Tuning a nanobody against the MEMO1 family protein MA_0601

The target is MA_0601, a MEMO1 family protein from Methanosarcina acetivorans: MEMRQPAVAGQFYPLHCENLEKELTRCFEGLEIREREVFGAVCPHAGYIYSGKVAAHVYATLPEADTYVLFGPNHTGYGSPVSLSRETWKTPLGTIDVDLELADGFLGSIVDTDELGHTYEHSIEVQLPFLQYRFGRDFKILPICMGMQDKDTAVEVGSLVADLVSESGKRAVIIASSDFTHYETAEHARETDSEVIDAILKLDVPGMYDSLYRRNASVCGYGPIAAMLSASQKLGGSRATLLEYANSGDVSGDMSAVVGYAAIIVE

The starting nanobody, numbered straight along its chain: DVQLQASGGGSVQAGGSLRLSCVASQNVFSKGSAGWYRQVPGSQRERVALIWNGRTFYAGSVEGRFTISRDNAKNSIYLQMNNLKPEDSAVYYCRAIEWRSYWGQGTQVTVSS

Predicted complex (target, then binder):
């Protein structure tokens, strides 16, 4: 079995197991673990110092599942337009297997098996320690990296995932990895992000894309979010909730050029 | 509003060649992704060729025979189709991909045995 090595351990999160466990504990401080019937979620993917506490709001609500489907944007430009990984993933907390039964269902689809899309990409990797912290080793993942993020592609990918999950009878939660507006003032980022988030909370995929275009928003994982919304609705999700919104300036002190972070679940 | 006009289809014998063209009314091919898709009646539309991030991708059934290209000065993409087979018969659609997708009206390709 080929193994994907962590690309950003020591950069986005601590390199060593003990320090990573301490950092995760810090991210969950003040939160109550309260499992809800979650079909999908949006989680940020910045360094844990900046966005880990926001991400923890989602992970505090997640139920046990057989498989966690992870959509992330392609920041590197490597791989295929939509890249699936089949390798075992390694983090400082151990290994996580890919759900190969679900992965086999993509043969001939728009989703290609291409490990190069994942090798250097942090967006999905940074989610994994949160899952391991909550659930140990009793789960699998389905990592899908999206380079093409237009509405038609995202809806197609989300629909495929929903169909495969339904046919399998497996319990699954779909996690979209995305930061929000990049490098604007905190005020402007909040204004822009609020409009995009309002569309997400309405489960309105076309409206989300209209908002992104109208605001020229720099939401890195808008395709992942659209795919998650499409899949969640198909699986029975009907209500979206914003659990937390913050920005990088809340940590750095620099409110003139922030990155927005949102924690969102679909029930 | 962006409009795509596909042309160059027609009838050809197996082993022949055709060149499809797609012209956009606005400059949508220069920074986005672009592709050619085909559809046989009763089937789903399938991706044939794609330009993404400066690289090209092909369906396995056409690799080595088809070549996608782009001319940004003419707001156009092309599909050179060589060594055509009867199973290549379909309506071919061009696609421009930005925040949304824009589709051409299609052009019929018919390959006789």
């Amino acid at each position: 079995m080929e193994m994907r090595q962590p690309a950003v351990a020591g950069q986005f999160y601590p390199l060593h197991c003990e320090n990573l466990e301490k950092e995760l504990t810090r991210c969950f401080e003040g939160l109550e673990i309260r499992e809800r019937e979650v079909f999908g979620a949006v989680c940020p993917h910045a360094g844990y110092i900046y966005s880990g506490k926001v991400a923890a709001h989602v992970y505090a609500t997640l139920p046990e599942a057989d498989t966690y489907v992870l959509f992330g944007p392609n920041h590197t430009g490597y791989g295929s337009p939509v890249s699936l990984s089949r390798e075992t993933w390694k983090t400082p907390l151990g290994t996580i297997d890919v759900d190969l039964e679900l992965a086999d269902g993509f043969l001939g689809s728009i989703v290609d098996t291409d490990e190069l899309g994942h090798t250097y990409e942090h967006s999905i990797e940074v989610q994994l320690p949160f899952l391991q912290y909550r659930f140990g080793r009793d789960f699998k993942i389905l990592p899908i990296c999206m380079g093409m993020q237009d509405k038609d592609t995202a809806v197609e990918v989300g629909s495929l995932v929903a169909d495969l999950v339904s046919e399998s009878g497996k319990r699954a939660v779909i996690i979209a990895s995305s930061d929000f507006t990049h490098y604007e003032t905190a005020e402007h980022a909040r204004e822009t992000d609020s409009e995009v988030i309002d569309a997400i909370l309405k489960l309105d995929v076309p409206g989300m894309y209209d908002s992104l275009y109208r605001r020229n928003a720099s939401v890195c994982g808008y395709g992942p979010i659209a795919a998650m919304l499409s899949a969640s609705q198909k699986l029975g999700g009907s209500r979206a909730t914003l659990l937390e919104y913050a920005n990088s300036g809340d940590v750095s002190g620099d409110m003139s050029a922030v990155v927005g972070y949102a924690a969102i679940i679909v029930e | 509003d962006v409009q795509l006009q596909a042309s160059g289809g027609g009838s050809v014998q197996a082993g022949g060649s055709l060149r499809l063209s797609c012209v956009a009314s606005q400059n949508v091919f220069s920074k986005g992704s672009a592709g050619w898709y085909r559809q046989v009646p009763g089937s789903q539309r399938e991706r044939v060729a794609l330009i993404w991030n400066g690289r090209t991708f092909y369906a396995g059934s056409v690799e080595g025979r088809f070549t996608i290209s782009r001319d940004n000065a003419k707001n156009s993409i092309y599909l050179q189709m060589n060594n055509l087979k009867p199973e290549d018969s379909a309506v071919y659609y061009c696609r421009a991909i930005e925040w949304r997708s824009y589709w051409g009206q299609g052009t019929q390709v018919t390959v006789s045995s």

Every structure and binding effect described here is computed, not measured.

The first trial is W52Q, in CDR2. The binder's Trp52 lies against target loop residues Gly77, Gly79, Ser80, Pro81, Gly147 and Met148. If the binder is given W52Q, it will likely bind the target worse. The variant has no reliable pose, so its contacts are unknown. A glycine-rich surface exposes backbone that a flat ring can cover, and a slim, polar glutamine is probably a poor substitute. The starting design remains the template, the best design so far.

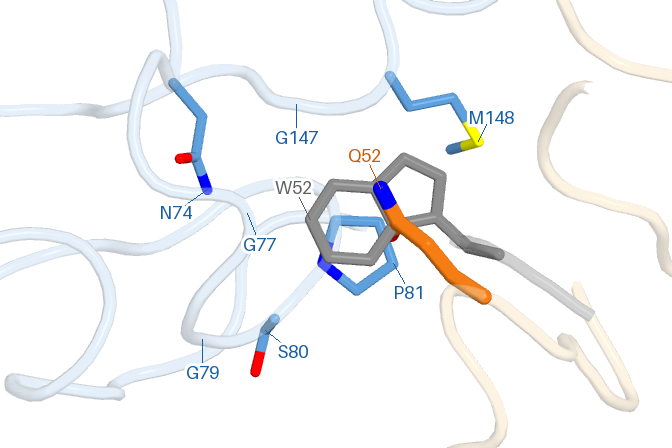
W52Q beside target Gly77, Pro81 and Met148, with the old side chain in gray, the new one in orange and target residues in blue. Dashes in these pictures mark polar contacts in a single prediction; the description keeps to bonds found in a majority of the models.

Trial 2 is E98D+R100Y, in CDR3. The binder's Glu98 only grazes target Asp150, and Arg100 grazes Asp150 and Asp210. Together, these mutations are predicted to strengthen binding. Asp98 stays peripheral, but Tyr100 rests against the target's helical Tyr209 and Tyr213, and hydrogen bonds to Asp210 and to the backbone of Tyr209 and Asp210. A ring with a hydroxyl suits this mix of aromatic and polar partners, making Tyr100 the likelier contributor, though neither mutation is tested alone. Both enter the template.

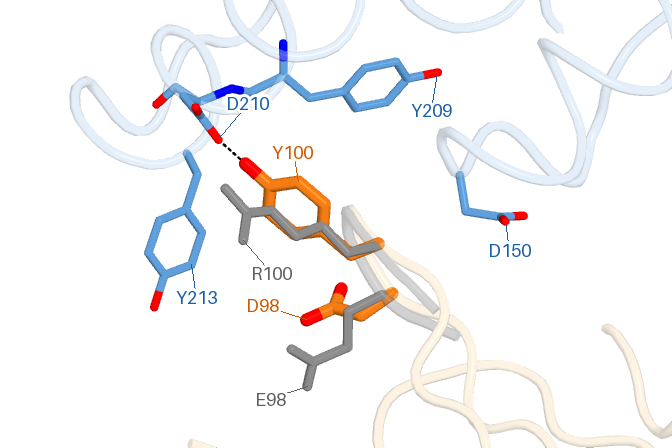
E98D+R100Y with target Asp150, Tyr209, Asp210 and Tyr213.

Trial 3 is L50Y+F57Y, in CDR2. The binder's Leu50 touches target Pro81 and Met148, while Phe57 leans on Ser80 and Pro81. On this prediction, the pair would make binding much weaker. No dependable pose emerges. Both mutations add bulk and a hydroxyl around the same target proline, which may crowd a largely nonpolar contact, but this trial cannot divide the blame. The template is unchanged.

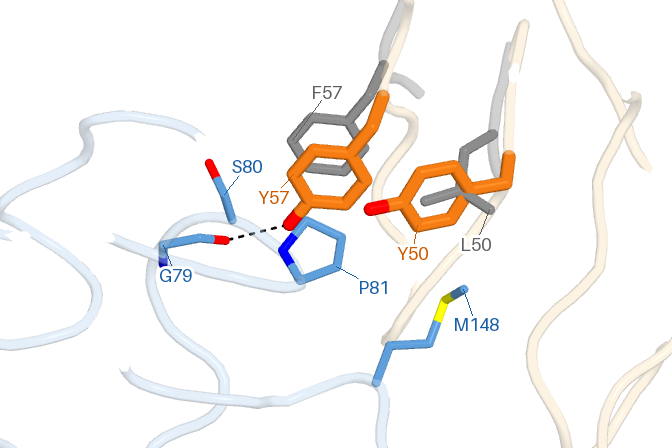
L50Y+F57Y around target Ser80, Pro81 and Met148.

Trial 4 takes L50Y alone, replacing the leucine that meets target Pro81 and Met148 while keeping the binder's Phe57. Built from the template, this variant is predicted to be the weaker binder. Its placement is again uncertain. Tyrosine is longer and more rigid than leucine, and may not fit here. The milder loss suggests that F57Y added a cost of its own in the pair. Leu50 stays.

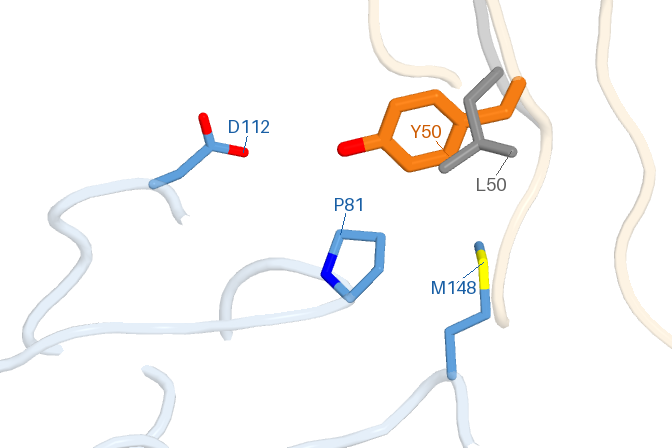
L50Y near target Pro81, Asp112 and Met148.

Trial 5 is I97A+W99F, in CDR3. The binder's Ile97 sits against target Met148 and Asp150. Trp99 nestles among target Leu212, Tyr213 and Tyr222, and its backbone hydrogen bonds to that of Lys151. Following these mutations, the binder is expected to hold the target far more tightly.

Ala97 keeps only the Asp150 contact. Phe99 gives up the backbone bond but adds Tyr209 to its hydrophobic neighbors. Elsewhere, the binder's Ser33 now meets target Met148, and its Arg47 meets Ile110. Two smaller side chains may let the nanobody settle more snugly, although their separate shares are unknown. Both are carried forward.

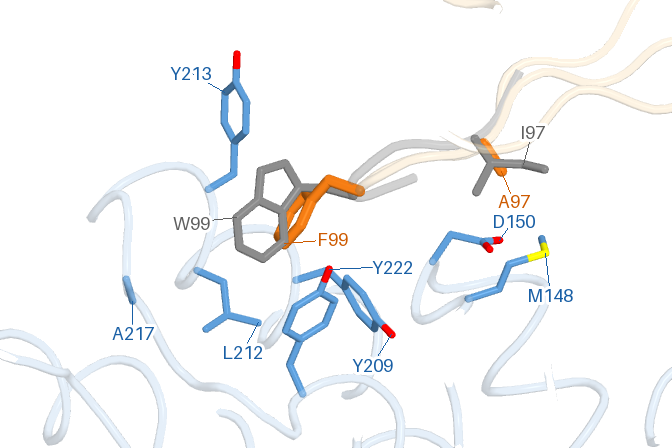
I97A+W99F with target Met148, Asp150, Tyr209, Leu212, Tyr213 and Tyr222.

Trial 6 is W52R. In the current template, the binder's Trp52 covers target Ser80, Pro81, Gly147 and Met148. Given W52R, the binder will likely bind much worse. The model cannot place it with confidence. Arginine is long and has a flat tip, but none of those target residues offers a negative charge to greet it. As with glutamine, losing the broad ring is a plausible cause, and Trp52 is kept.

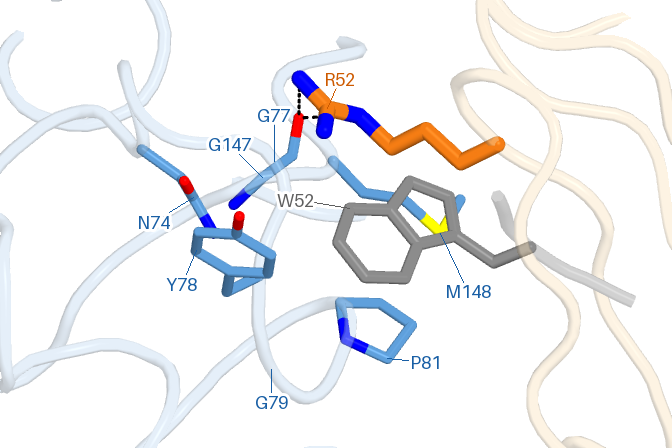
W52R beside target Gly77, Pro81, Gly147 and Met148.

Trial 7 is S33G, in CDR1, where the binder's serine presses against target Met148. This mutation is predicted to strengthen binding. Gly33 only brushes the methionine, so added contact does not explain the gain. Removing the serine may give Met148 more room, or spare a hydroxyl from sitting against a greasy side chain. Gly33 joins the template.

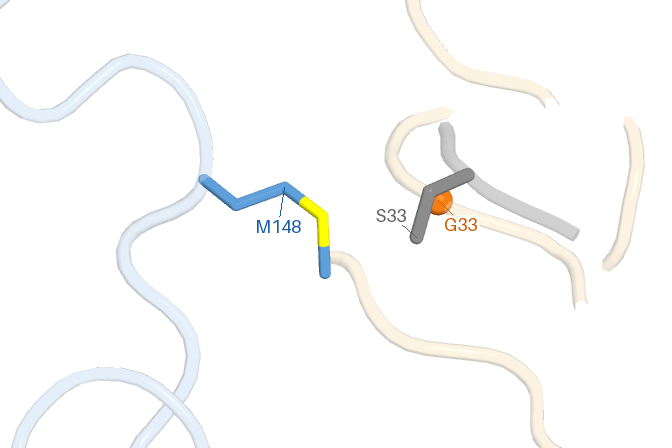
S33G next to target Met148.

Trial 8 is D98E+F99W, which restores two starting residues in CDR3. The binder's Asp98 skims target Gln149 and Asp150, and Phe99 contacts Tyr209, Leu212, Tyr213 and Tyr222. On this prediction, the pair would make binding weaker. Glu98 remains at the margin, now also skimming Tyr222. Trp99 regains the backbone bond to target Lys151 but loses Tyr209. The smaller ring may fit this site better, though Glu98 could share responsibility. Neither mutation is kept.

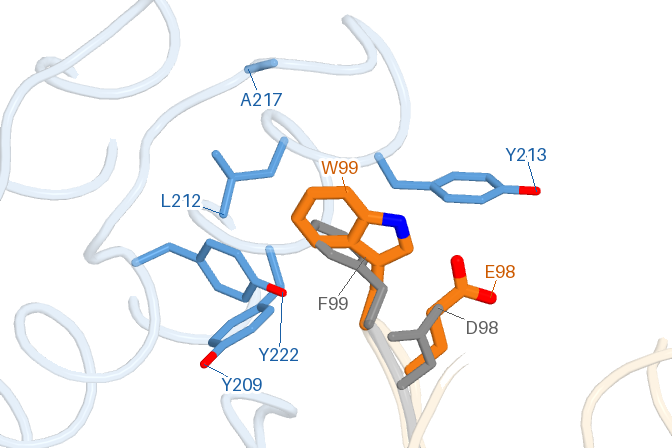
D98E+F99W with target Tyr209, Leu212, Tyr213 and Tyr222.

Trial 9 is W52Y+D98Y. The binder's Trp52 rests on target Ser80, Pro81, Gly147 and Met148, while Asp98 hardly reaches Gln149 and Asp150. Set against the template, this variant is computed to be the weaker binder. Tyr52 keeps the same partners, Tyr98 makes only glancing contact with target Asp150 and Tyr222, and the binder's Phe99 gains a backbone bond to target Lys151. These contacts do not explain the loss. Tyrosine may cover the loops less fully than tryptophan, but the two mutations cannot be separated. The template stands.

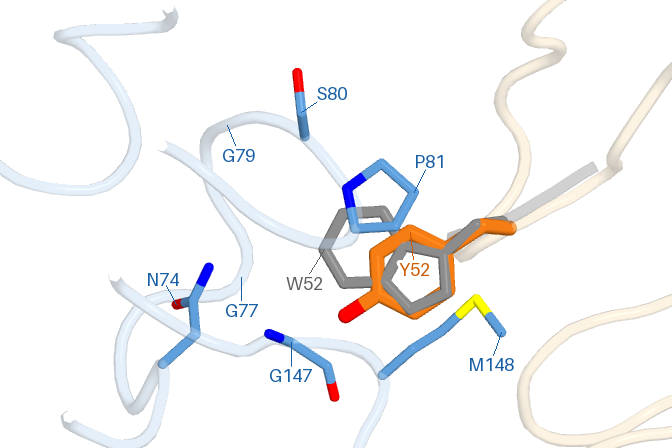
W52Y against target Ser80, Pro81, Gly147 and Met148.

Trial 10 is D98P, replacing the CDR3 aspartate that lies just within reach of target Gln149 and Asp150. Following D98P, the binder is expected to bind more tightly. Pro98 has no lasting contact with the target, although the binder's Trp52 picks up target Gly77. The benefit is probably indirect. Proline restricts the backbone and may hold CDR3 in a useful shape, and it also removes a negative charge near the target's Asp150. Pro98 goes into the template.

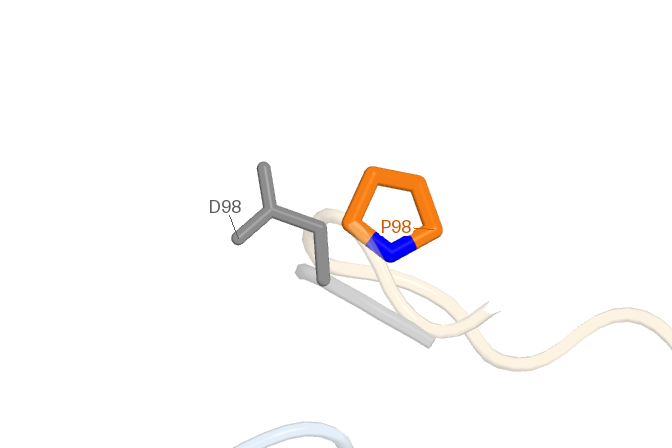
D98P, with no target residue close enough to be drawn.

Trial 11 is R55K+F99W. The binder's Arg55, in CDR2, hydrogen bonds to the backbone of target Gly77 and Gly79, while Phe99 sits among Tyr209, Leu212, Tyr213 and Tyr222. If the binder is given both mutations, it will likely bind far worse. Lys55 keeps the bonds to both glycines, and Trp99 again loses Tyr209. Two losing variants now share that tryptophan, which casts suspicion on it without isolating it. Lysine may also hold the backbone less well than arginine's broad tip. Both are discarded.

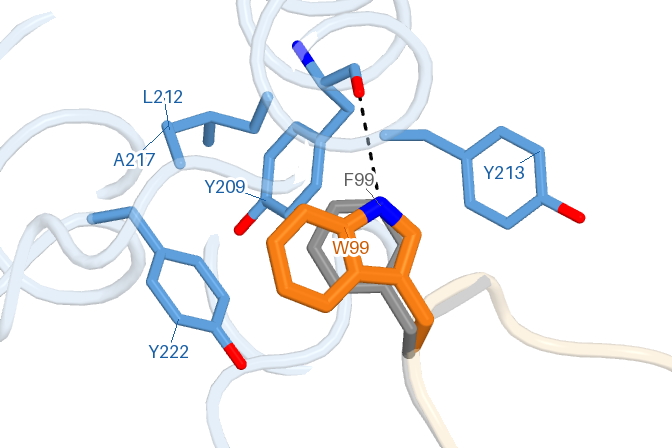
F99W among target Tyr209, Leu212, Tyr213 and Tyr222.

Trial 12 is G33F, at the CDR1 glycine that lightly touches target Met148. This mutation is predicted to weaken binding sharply. Phe33 does pack against the methionine, but the binder's Ser101 loses its hydrogen bond to target Asp150. A large ring here probably nudges the neighboring CDR3 out of position. Glycine now outranks both serine and phenylalanine, which suggests that this spot needs space. Gly33 stays.

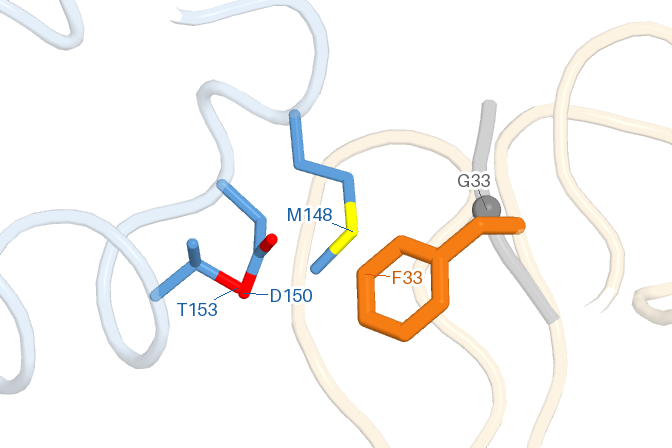
G33F near target Met148, Asp150 and Thr153.

Trial 13 is N53S+F99S. The binder's Asn53, in CDR2, hydrogen bonds to the backbone of target Gly77, and Phe99 fills the site lined by Tyr209, Leu212, Tyr213 and Tyr222. On this prediction, the pair would make binding much weaker. There is no trustworthy pose to inspect. Serine would leave the hydrophobic site mostly empty, and at position 53 it may be too short to reach the glycine. Either could matter, and the template keeps both of its residues.

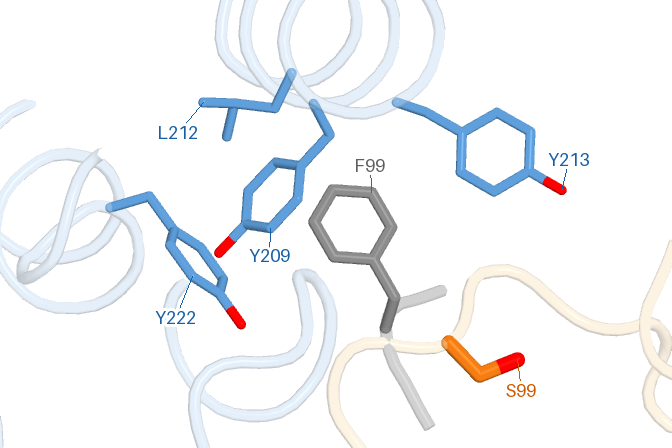
F99S with target Tyr209, Leu212, Tyr213 and Tyr222.

Trial 14 is S101I, in CDR3. The binder's Ser101 hydrogen bonds to target Asp150 and to the backbone of Asp152, and also sits snugly against Asp152. The variant is predicted to be a far weaker binder than the template. It yields no convincing pose. Isoleucine has no hydroxyl for those bonds and probably forces a branched, greasy group into a tight acidic corner. Ser101 is retained.

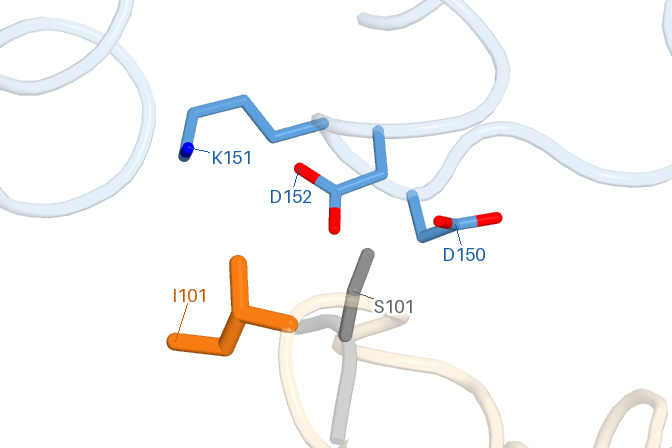
S101I laid onto the earlier design's pose, beside target Asp150, Lys151 and Asp152.

The best design overall comes from trial 10 and carries S33G+I97A+D98P+W99F+R100Y. It has a confidently modelled interface and is predicted to bind far better than the starting nanobody.

Its sequence is: DVQLQASGGGSVQAGGSLRLSCVASQNVFSKGGAGWYRQVPGSQRERVALIWNGRTFYAGSVEGRFTISRDNAKNSIYLQMNNLKPEDSAVYYCRAAPFYSYWGQGTQVTVSS

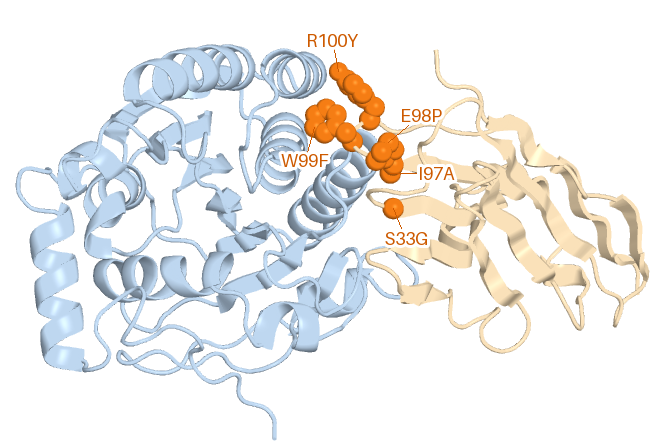
The whole final complex, with the target in pale blue, the binder in pale orange and side chains that differ from the start as orange spheres.

On the target's loops around Pro81 and Met148, the predictions favor a broad ring at binder position 52, best supplied by tryptophan, flanked by nonpolar Leu50 and Phe57. The binder's Asn53 and Arg55 bond to exposed glycine backbone nearby. On the target's helical patch of Tyr209, Leu212, Tyr213 and Tyr222, they favor the binder's Phe99, with Tyr100 alongside to touch Tyr213 and bond to Asp210.

The target's acidic residues are met by polar partners. The binder's Ser101 bonds to Asp150 and Asp152, and its Trp103 to Asp152, while its Arg95 and Arg47 form salt bridges with Asp150 and Asp112, respectively. Of these, only Ser101 is tested by mutation. Around these anchors, the predictions favor a compact binder, with glycine at 33, alanine at 97 and proline at 98.

They argue against bulk at binder position 33, tyrosine at 50, glutamine or arginine at 52, and a greasy branch at 101. Tryptophan and serine at 99 also look unpromising, though that evidence comes only from paired mutations.